User: The target, CAAX protease: MSDAFADVAKMKKIKEDIKNHEGQLVELTLENGRKREKNKIGRLIEVYSSLFIVEYKDEATVPGEIENTYVESYTYSDILTEKTLIHYFD
The starting antibody Fv: VH: QVQLVQSGAEVKKPGSSVKVSCKASGYTLDYNLIHWVRQAPGQGLEWMGEILFKDGATDYNQRFKGRVTITADESTSTAYMELSSLRSEDTAVYYCARVDLSGGYTMDIWGQGTLVTVSS VL: DIVMTQTPLSLSVTPGQPASISCRSSQSLQNVRGGNRLHWYLQKPGQSPQLLIYEASNRASGVPDRFSGSGSGTDFTLKISRVEAEDVGVYYCMQSRRGPFTFGQGTKLEIK

In silico complex, binder last:
Amino acid sequence: MSDAFADVAKMKKIKEDIKNHEGQLVELTLENGRKREKNKIGRLIEVYSSLFIVEYKDEATVPGEIENTYVESYTYSDILTEKTLIHYFD
Amino acid sequence: QVQLVQSGAEVKKPGSSVKVSCKASGYTLDYNLIHWVRQAPGQGLEWMGEILFKDGATDYNQRFKGRVTITADESTSTAYMELSSLRSEDTAVYYCARVDLSGGYTMDIWGQGTLVTVSS
Amino acid sequence: DIVMTQTPLSLSVTPGQPASISCRSSQSLQNVRGGNRLHWYLQKPGQSPQLLIYEASNRASGVPDRFSGSGSGTDFTLKISRVEAEDVGVYYCMQSRRGPFTFGQGTKLEIK
Repeated sequence: MSDAFADVAKMKKIKEDIKNHEGQLVELTLENGRKREKNKIGRLIEVYSSLFIVEYKDEATVPGEIENTYVESYTYSDILTEKTLIHYFD
Repeated sequence: QVQLVQSGAEVKKPGSSVKVSCKASGYTLDYNLIHWVRQAPGQGLEWMGEILFKDGATDYNQRFKGRVTITADESTSTAYMELSSLRSEDTAVYYCARVDLSGGYTMDIWGQGTLVTVSS
Repeated sequence: DIVMTQTPLSLSVTPGQPASISCRSSQSLQNVRGGNRLHWYLQKPGQSPQLLIYEASNRASGVPDRFSGSGSGTDFTLKISRVEAEDVGVYYCMQSRRGPFTFGQGTKLEIK
């Protein structure tokens, strides 16, 4: 199988895996060389054909403050090229 | 300030194609999504498809059965929508709109619209 | 495809009176966090559509507080507490829960 066909099959599997994990916690890591950055754990809240969305929580630093949430979007091509790594906890 | 500026009105014959441009200015960039929506005279809004500028990923409304092709040129911040095999019922105003992911995948900024008239 | 049904399709209102528009979806628009992916747009005569309400109940920037949205799941309502002349146009609900994204048929609001 040529490299082009292998990439199509890998992309299909990536999209299927992410779709099958909608609603679940996932861990995302930005790969940028040998940095030892803490991974982020968030909830996979929406899956679209072009991208997926993960919701994270900001830790409240002052007692009584409202806990904030924020979202980040991710492309499937960043997963395919391993620019972003995704881990499922199942 | 973010703006979407579309190409001008067109008159086309049945069986031909039209390509509408949508240039974004005053941007913020990562994961820019553009929707295409059309509106026939006196009718409602119809979603045609979308494109993600970052990697060219597209999604299409199957109602157009491969007649629509959406492309983007990131270097010029311009999206394009091409509709082929035109019929009289394709007469409509065609809009592009920017997607706001933080607002729940809404269209918060719209182009001015491009009238495409298909007549023989 | 998720079908969006608006009622009424046409409304004629005396200035200062309230108006209410209903939108029903064929499937739940809640995401896994309970957020409702239902939005309202207003298209004034001769203009492009503009976002009015997002996620069922949040007013977009610059939208007067006489506009309010409510509902959850499959049933949603847009209310105008006191209609003004500038509110004339066509109101559309739209779902962003699942592609293809779909609009209601529109509700034309006119002043008596």
Where do they meet?

Expert: The antibody surrounds the target loop from Tyr48 to Leu51. The heavy chain also reaches target Thr75 and helix residues Ser77 and Asp78, while the light chain covers Ile45 and pairs arginines with Glu22, Glu46 and Glu55. Numbering is sequential along each chain. All structures and binding changes here are computed, not measured.

User: What does heavy-chain Y31H/light-chain R97P do?

Expert: It is predicted to diminish binding greatly. Heavy-chain Tyr31 in CDR-H1 rests against target Ser73 and Thr75, and light-chain Arg97 in CDR-L3 forms a salt bridge with Glu22. Histidine is smaller and proline is uncharged, so either could hurt, but the mutant cannot be placed reliably.

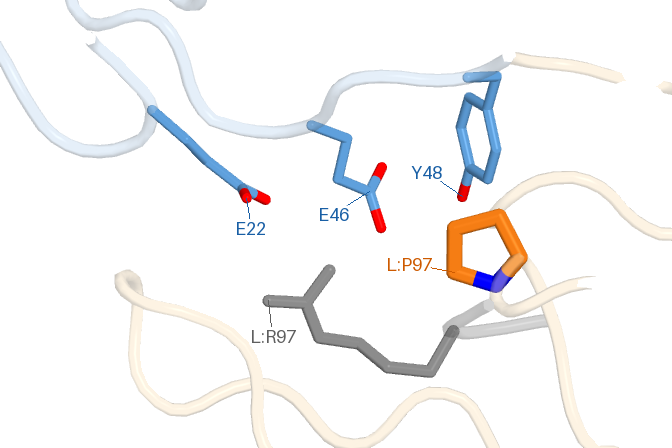
Light-chain R97P overlaid on the earlier pose, with the old side chain gray, the new one orange, and target Glu22, Glu46 and Tyr48 blue. Here and below, any dashes link polar atoms that lie close in one sampled model; the discussion ignores those that don't recur across predictions.

User: And heavy-chain L52D?

Expert: Predicted binding diminishes sharply. Leu52 in CDR-H2 lies against target Ser50 and Thr75. No dependable complex emerges with aspartate, perhaps because it replaces nonpolar packing with a charge that is costly to bury.

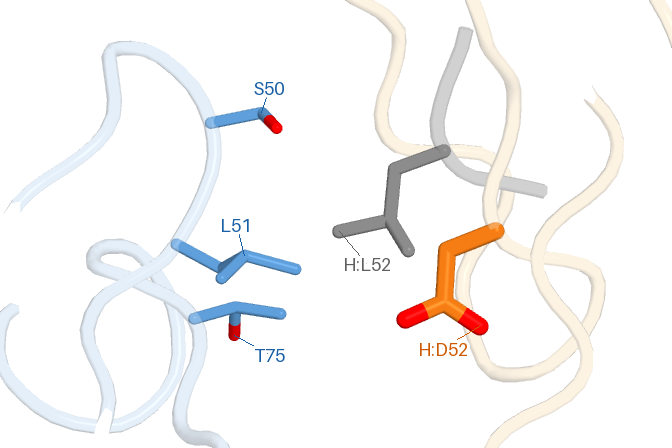
Heavy-chain L52D with target Ser50, Leu51 and Thr75.

User: What about heavy-chain L33M/light-chain R98L?

Expert: The pair is expected to diminish binding greatly. Heavy-chain Leu33 in CDR-H1 touches target Leu51, and light-chain Arg98 in CDR-L3 pairs with Glu22. The edits reshape a hydrophobic side chain and remove a charge, but their effects cannot be separated, and the new contacts are uncertain.

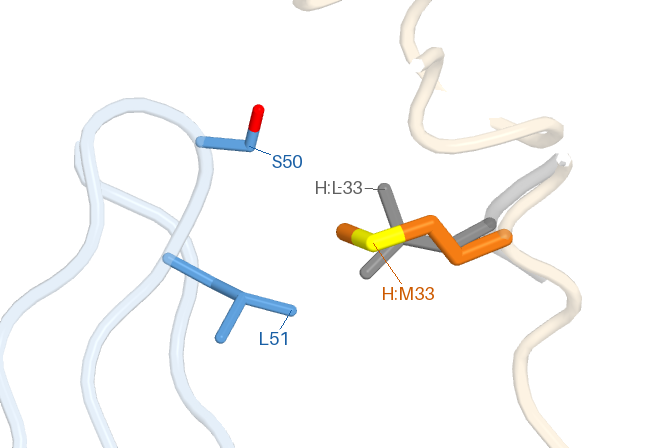
Heavy-chain L33M overlaid on the earlier pose, with target Ser50 and Leu51.

User: How does heavy-chain Y105I fare?

Expert: It greatly diminishes modelled binding. Tyr105 in CDR-H3 sits against target Tyr48. Isoleucine is shorter and branches near the backbone, so it may fit this surface poorly, though the mutant's position is too uncertain to tell.

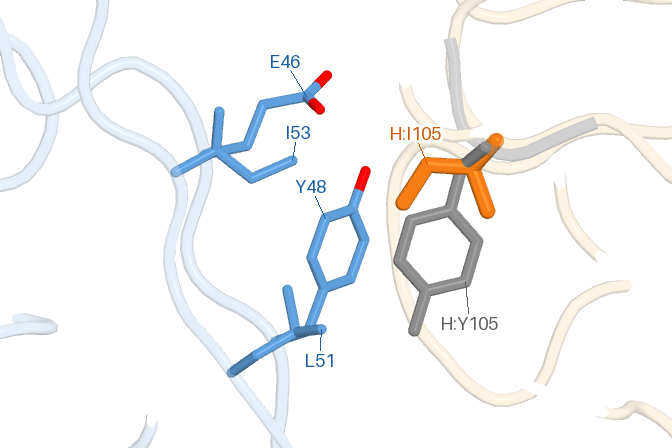
Heavy-chain Y105I with target Tyr48, Leu51 and Ile53.

User: And heavy-chain L33K/L101V?

Expert: Binding is predicted to diminish steeply. Leu33 and CDR-H3's Leu101 both contact target Leu51. Lysine brings charge toward that hydrophobic spot and valine shortens the reach. Either might explain why the mutant has no reliable placement.

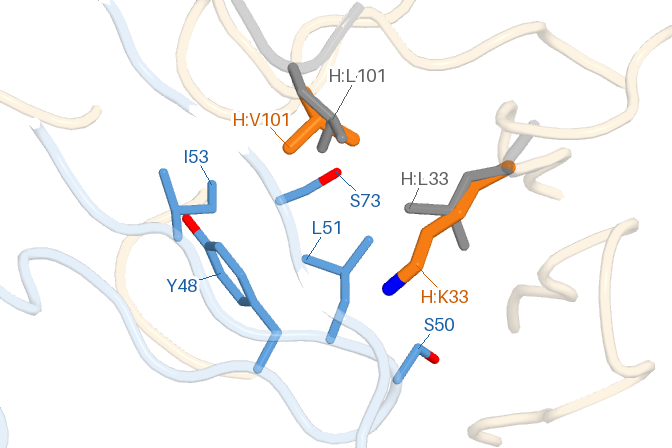
Heavy-chain L33K/L101V overlaid on the earlier pose, with target Ser50, Leu51 and Ile53.

User: What happens with heavy-chain K54L?

Expert: It is predicted to diminish binding. Lys54 in CDR-H2 makes a salt bridge to target Asp78. Leucine cannot, which is the likely cost, although its own contacts are unresolved.

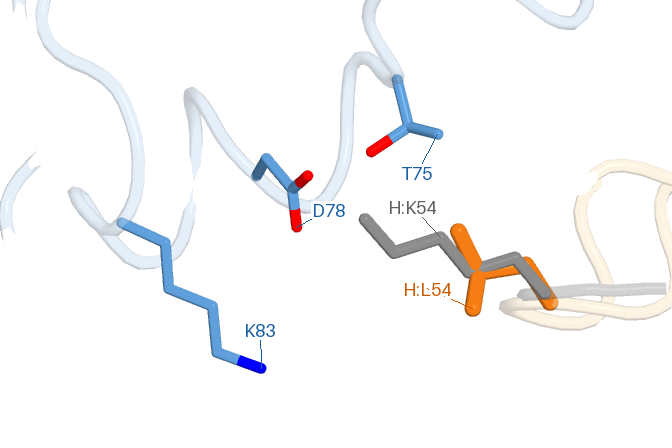
Heavy-chain K54L with target Thr75, Asp78 and Lys83.

User: What about heavy-chain S102R/light-chain G99E?

Expert: This mutant is predicted to boost binding and replaces the start as the working design. Light-chain Gly99 in CDR-L3 has no stable contact, whereas glutamate lies against target Tyr48 and hydrogen-bonds to both the backbone and side chain of Ser49. Heavy-chain position 102 in CDR-H3 has no consistent partner before or after, and light-chain Arg98 now approaches the similarly charged target Lys19. The added grip on the loop plausibly explains the gain, but neither edit is tested alone.

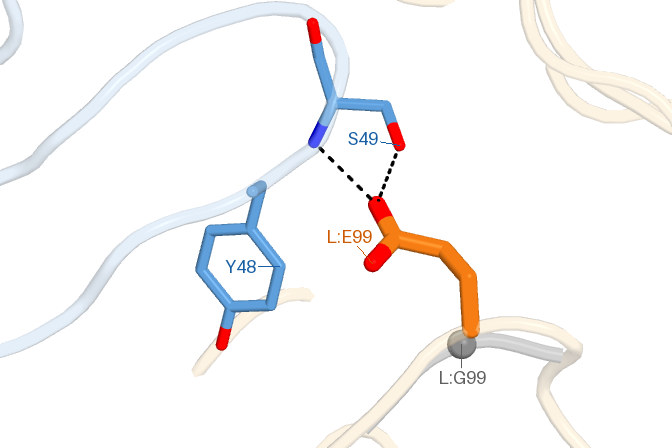
Light-chain G99E with target Tyr48 and Ser49.

User: And light-chain R37K?

Expert: Predicted binding is about unchanged. Both side chains at this CDR-L1 position touch target Glu46 and form a salt bridge with it, suggesting that either positive residue serves. Light-chain Asn31 gains a hydrogen bond to Glu46 without evident benefit. The working design keeps arginine.

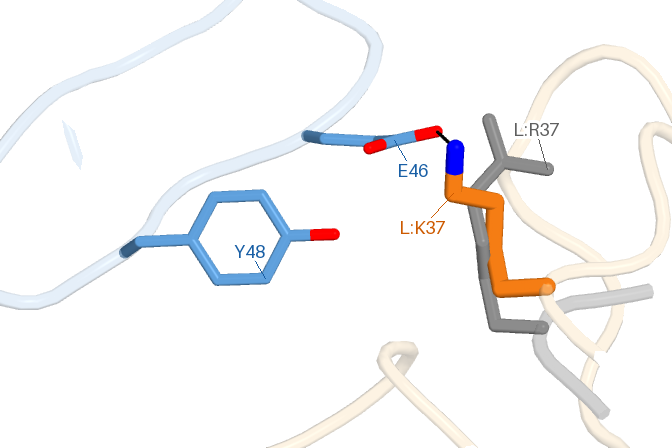
Light-chain R37K with target Glu46 and Tyr48.

User: How about heavy-chain L33T/light-chain R33F?

Expert: Computed binding diminishes greatly. Heavy-chain Leu33 meets target Leu51, while light-chain Arg33 in CDR-L1 lies along Ile45 and pairs with Glu55. Threonine offers less hydrophobic surface, and phenylalanine swaps a flexible charge for a rigid ring. Without a trustworthy structure, the cause stays open.

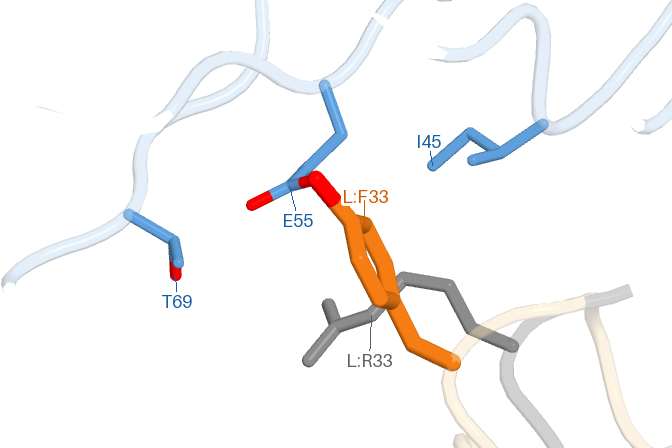
Light-chain R33F with target Ile45, Glu55 and Thr69.

User: What does light-chain R37D/R97S do?

Expert: It is predicted to diminish binding severely. These arginines pair with target Glu46 and Glu22, respectively. The mutant's placement is unclear, but neither salt bridge can remain, and Asp37 may repel Glu46.

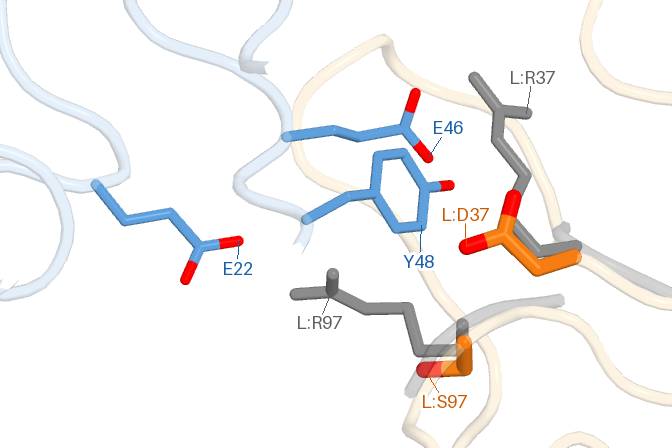
Light-chain R37D/R97S overlaid on the earlier pose, with target Glu22, Glu46 and Tyr48.

User: And heavy-chain L101V by itself?

Expert: It boosts predicted binding and joins the working design. Valine keeps leucine's contact with target Leu51, while heavy-chain Tyr105 gains a contact there and heavy-chain Leu33 loses one. The smaller side chain may let CDR-H3 settle more closely. This points toward lysine as the problem in L33K/L101V, although the background differs.

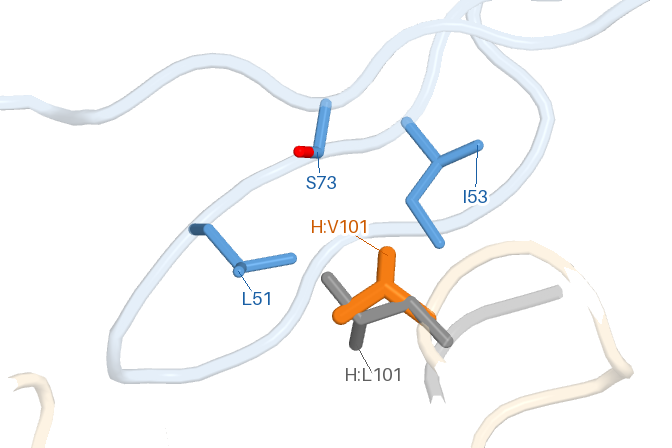
Heavy-chain L101V with target Leu51, Ile53 and Ser73.

User: What about heavy-chain Y105M/light-chain R33V?

Expert: Together they are predicted to boost binding, and both enter the working design. Heavy-chain Met105 retains tyrosine's contacts with target Tyr48 and Leu51 and adds Ile53. Its long, flexible chain may fit where isoleucine's does not.

Light-chain Val33 still touches target Ile45, giving up arginine's salt bridge to Glu55 but also its proximity to the positive Arg43. Light-chain Asn31 gains a hydrogen bond to Glu46. Better packing and less repulsion could both contribute, so neither edit takes sole credit.

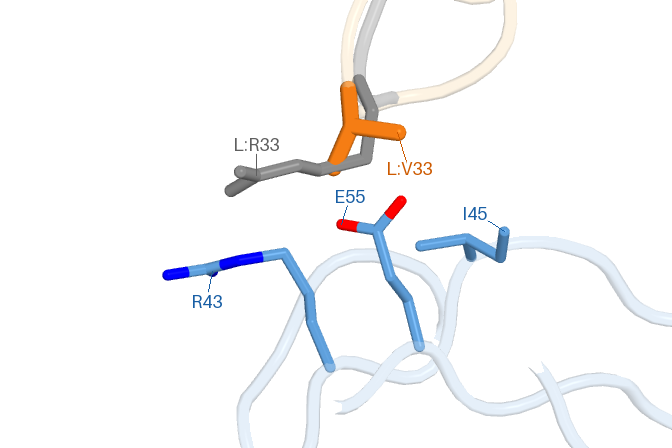
Light-chain R33V with target Arg43, Ile45 and Glu55.

User: How does light-chain S96W/R97K fare?

Expert: Modelled binding diminishes sharply. In CDR-L3, Trp96 preserves serine's backbone hydrogen bond to target Tyr48, but Lys97 loses arginine's salt bridge to Glu22 and only grazes Tyr48. Heavy-chain Leu33 regains contact with target Leu51. Lysine's shorter reach or tryptophan's bulk could be responsible.

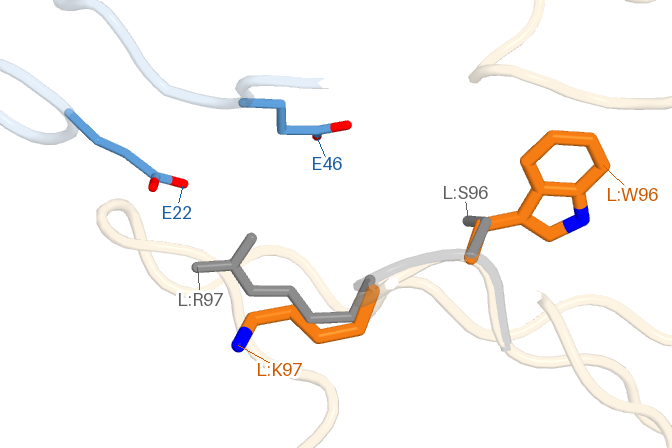
Light-chain S96W/R97K with target Glu22 and Glu46.

User: And heavy-chain T106S/light-chain G35R?

Expert: Predicted binding holds about level, so neither is kept. Neither original residue has a lasting target contact, nor does heavy-chain Ser106. Light-chain Arg35 in CDR-L1 adds a salt bridge to target Glu55 and a hydrogen bond to Thr69. Heavy-chain Arg102 hydrogen-bonds to the backbone of target Val71, while heavy-chain Met105 loses Leu51. The gains and loss may cancel.

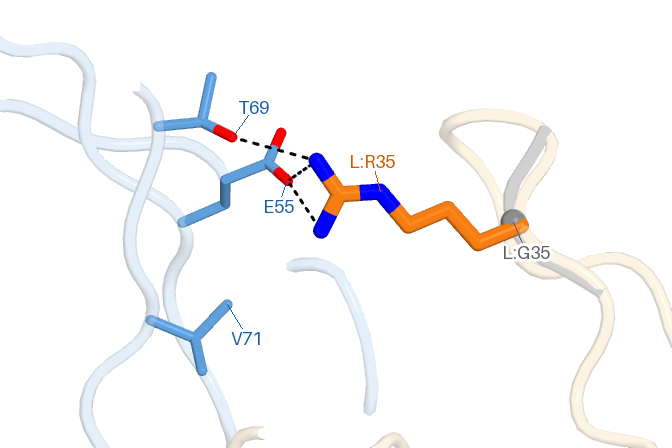
Light-chain G35R with target Glu55, Thr69 and Val71.

User: What happens with heavy-chain A57T?

Expert: Little change in binding is expected, and alanine stays. Both residues at this CDR-H2 position touch target Ser50, and threonine's hydroxyl finds no new target partner.

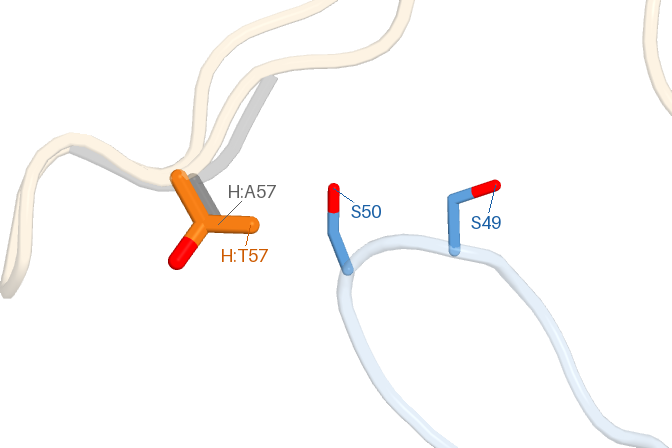
Heavy-chain A57T with target Ser49 and Ser50.

User: And light-chain R98H?

Expert: It leaves computed binding much the same and is not kept. In the working design, Arg98 sits near target Lys19 and no longer pairs with Glu22. Histidine makes no persistent contact, suggesting that this position now contributes little.

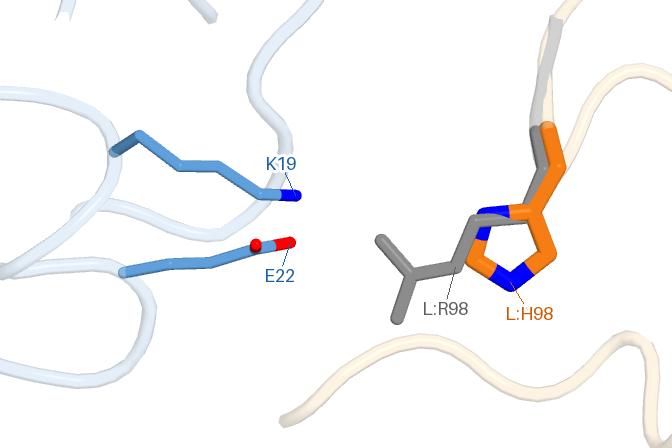
Light-chain R98H with target Lys19 and Glu22.

User: Which design is best overall?

Expert: The one carrying heavy-chain L101V/S102R/Y105M and light-chain R33V/G99E: VH: QVQLVQSGAEVKKPGSSVKVSCKASGYTLDYNLIHWVRQAPGQGLEWMGEILFKDGATDYNQRFKGRVTITADESTSTAYMELSSLRSEDTAVYYCARVDVRGGMTMDIWGQGTLVTVSS VL: DIVMTQTPLSLSVTPGQPASISCRSSQSLQNVVGGNRLHWYLQKPGQSPQLLIYEASNRASGVPDRFSGSGSGTDFTLKISRVEAEDVGVYYCMQSRREPFTFGQGTKLEIK

Together these edits are predicted to boost binding greatly over the start, with moderate confidence in the interface. In this complex, heavy-chain Val101 rests against target Ser73, and heavy-chain Arg102 against Val71.

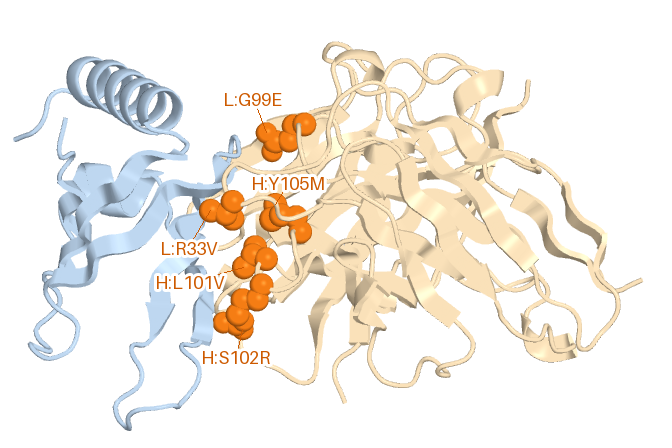
The whole final complex, with the target pale blue, the binder pale orange and side chains that differ from the start as orange spheres.

User: What does this target want from a binder?

Expert: The predictions favor hydrogen bonds to its central loop from acidic side chains: light-chain Glu99 and heavy-chain Asp59 to target Ser49, and heavy-chain Glu50 to Ser50. Nearby they favor well-fitted nonpolar residues: heavy-chain Leu52, compact Val101 and flexible Met105, the last spanning target Tyr48, Leu51 and Ile53, plus light-chain Val33 on Ile45. They also favor keeping salt bridges from heavy-chain Lys54 to target Asp78, light-chain arginine or lysine at 37 to Glu46, and light-chain Arg97 to Glu22.

They argue against heavy-chain Asp52, Leu54 and Ile105. Every mutant replacing heavy-chain Leu33 or light-chain Arg97 also diminishes predicted binding, though always alongside another edit, so both are safer left in place.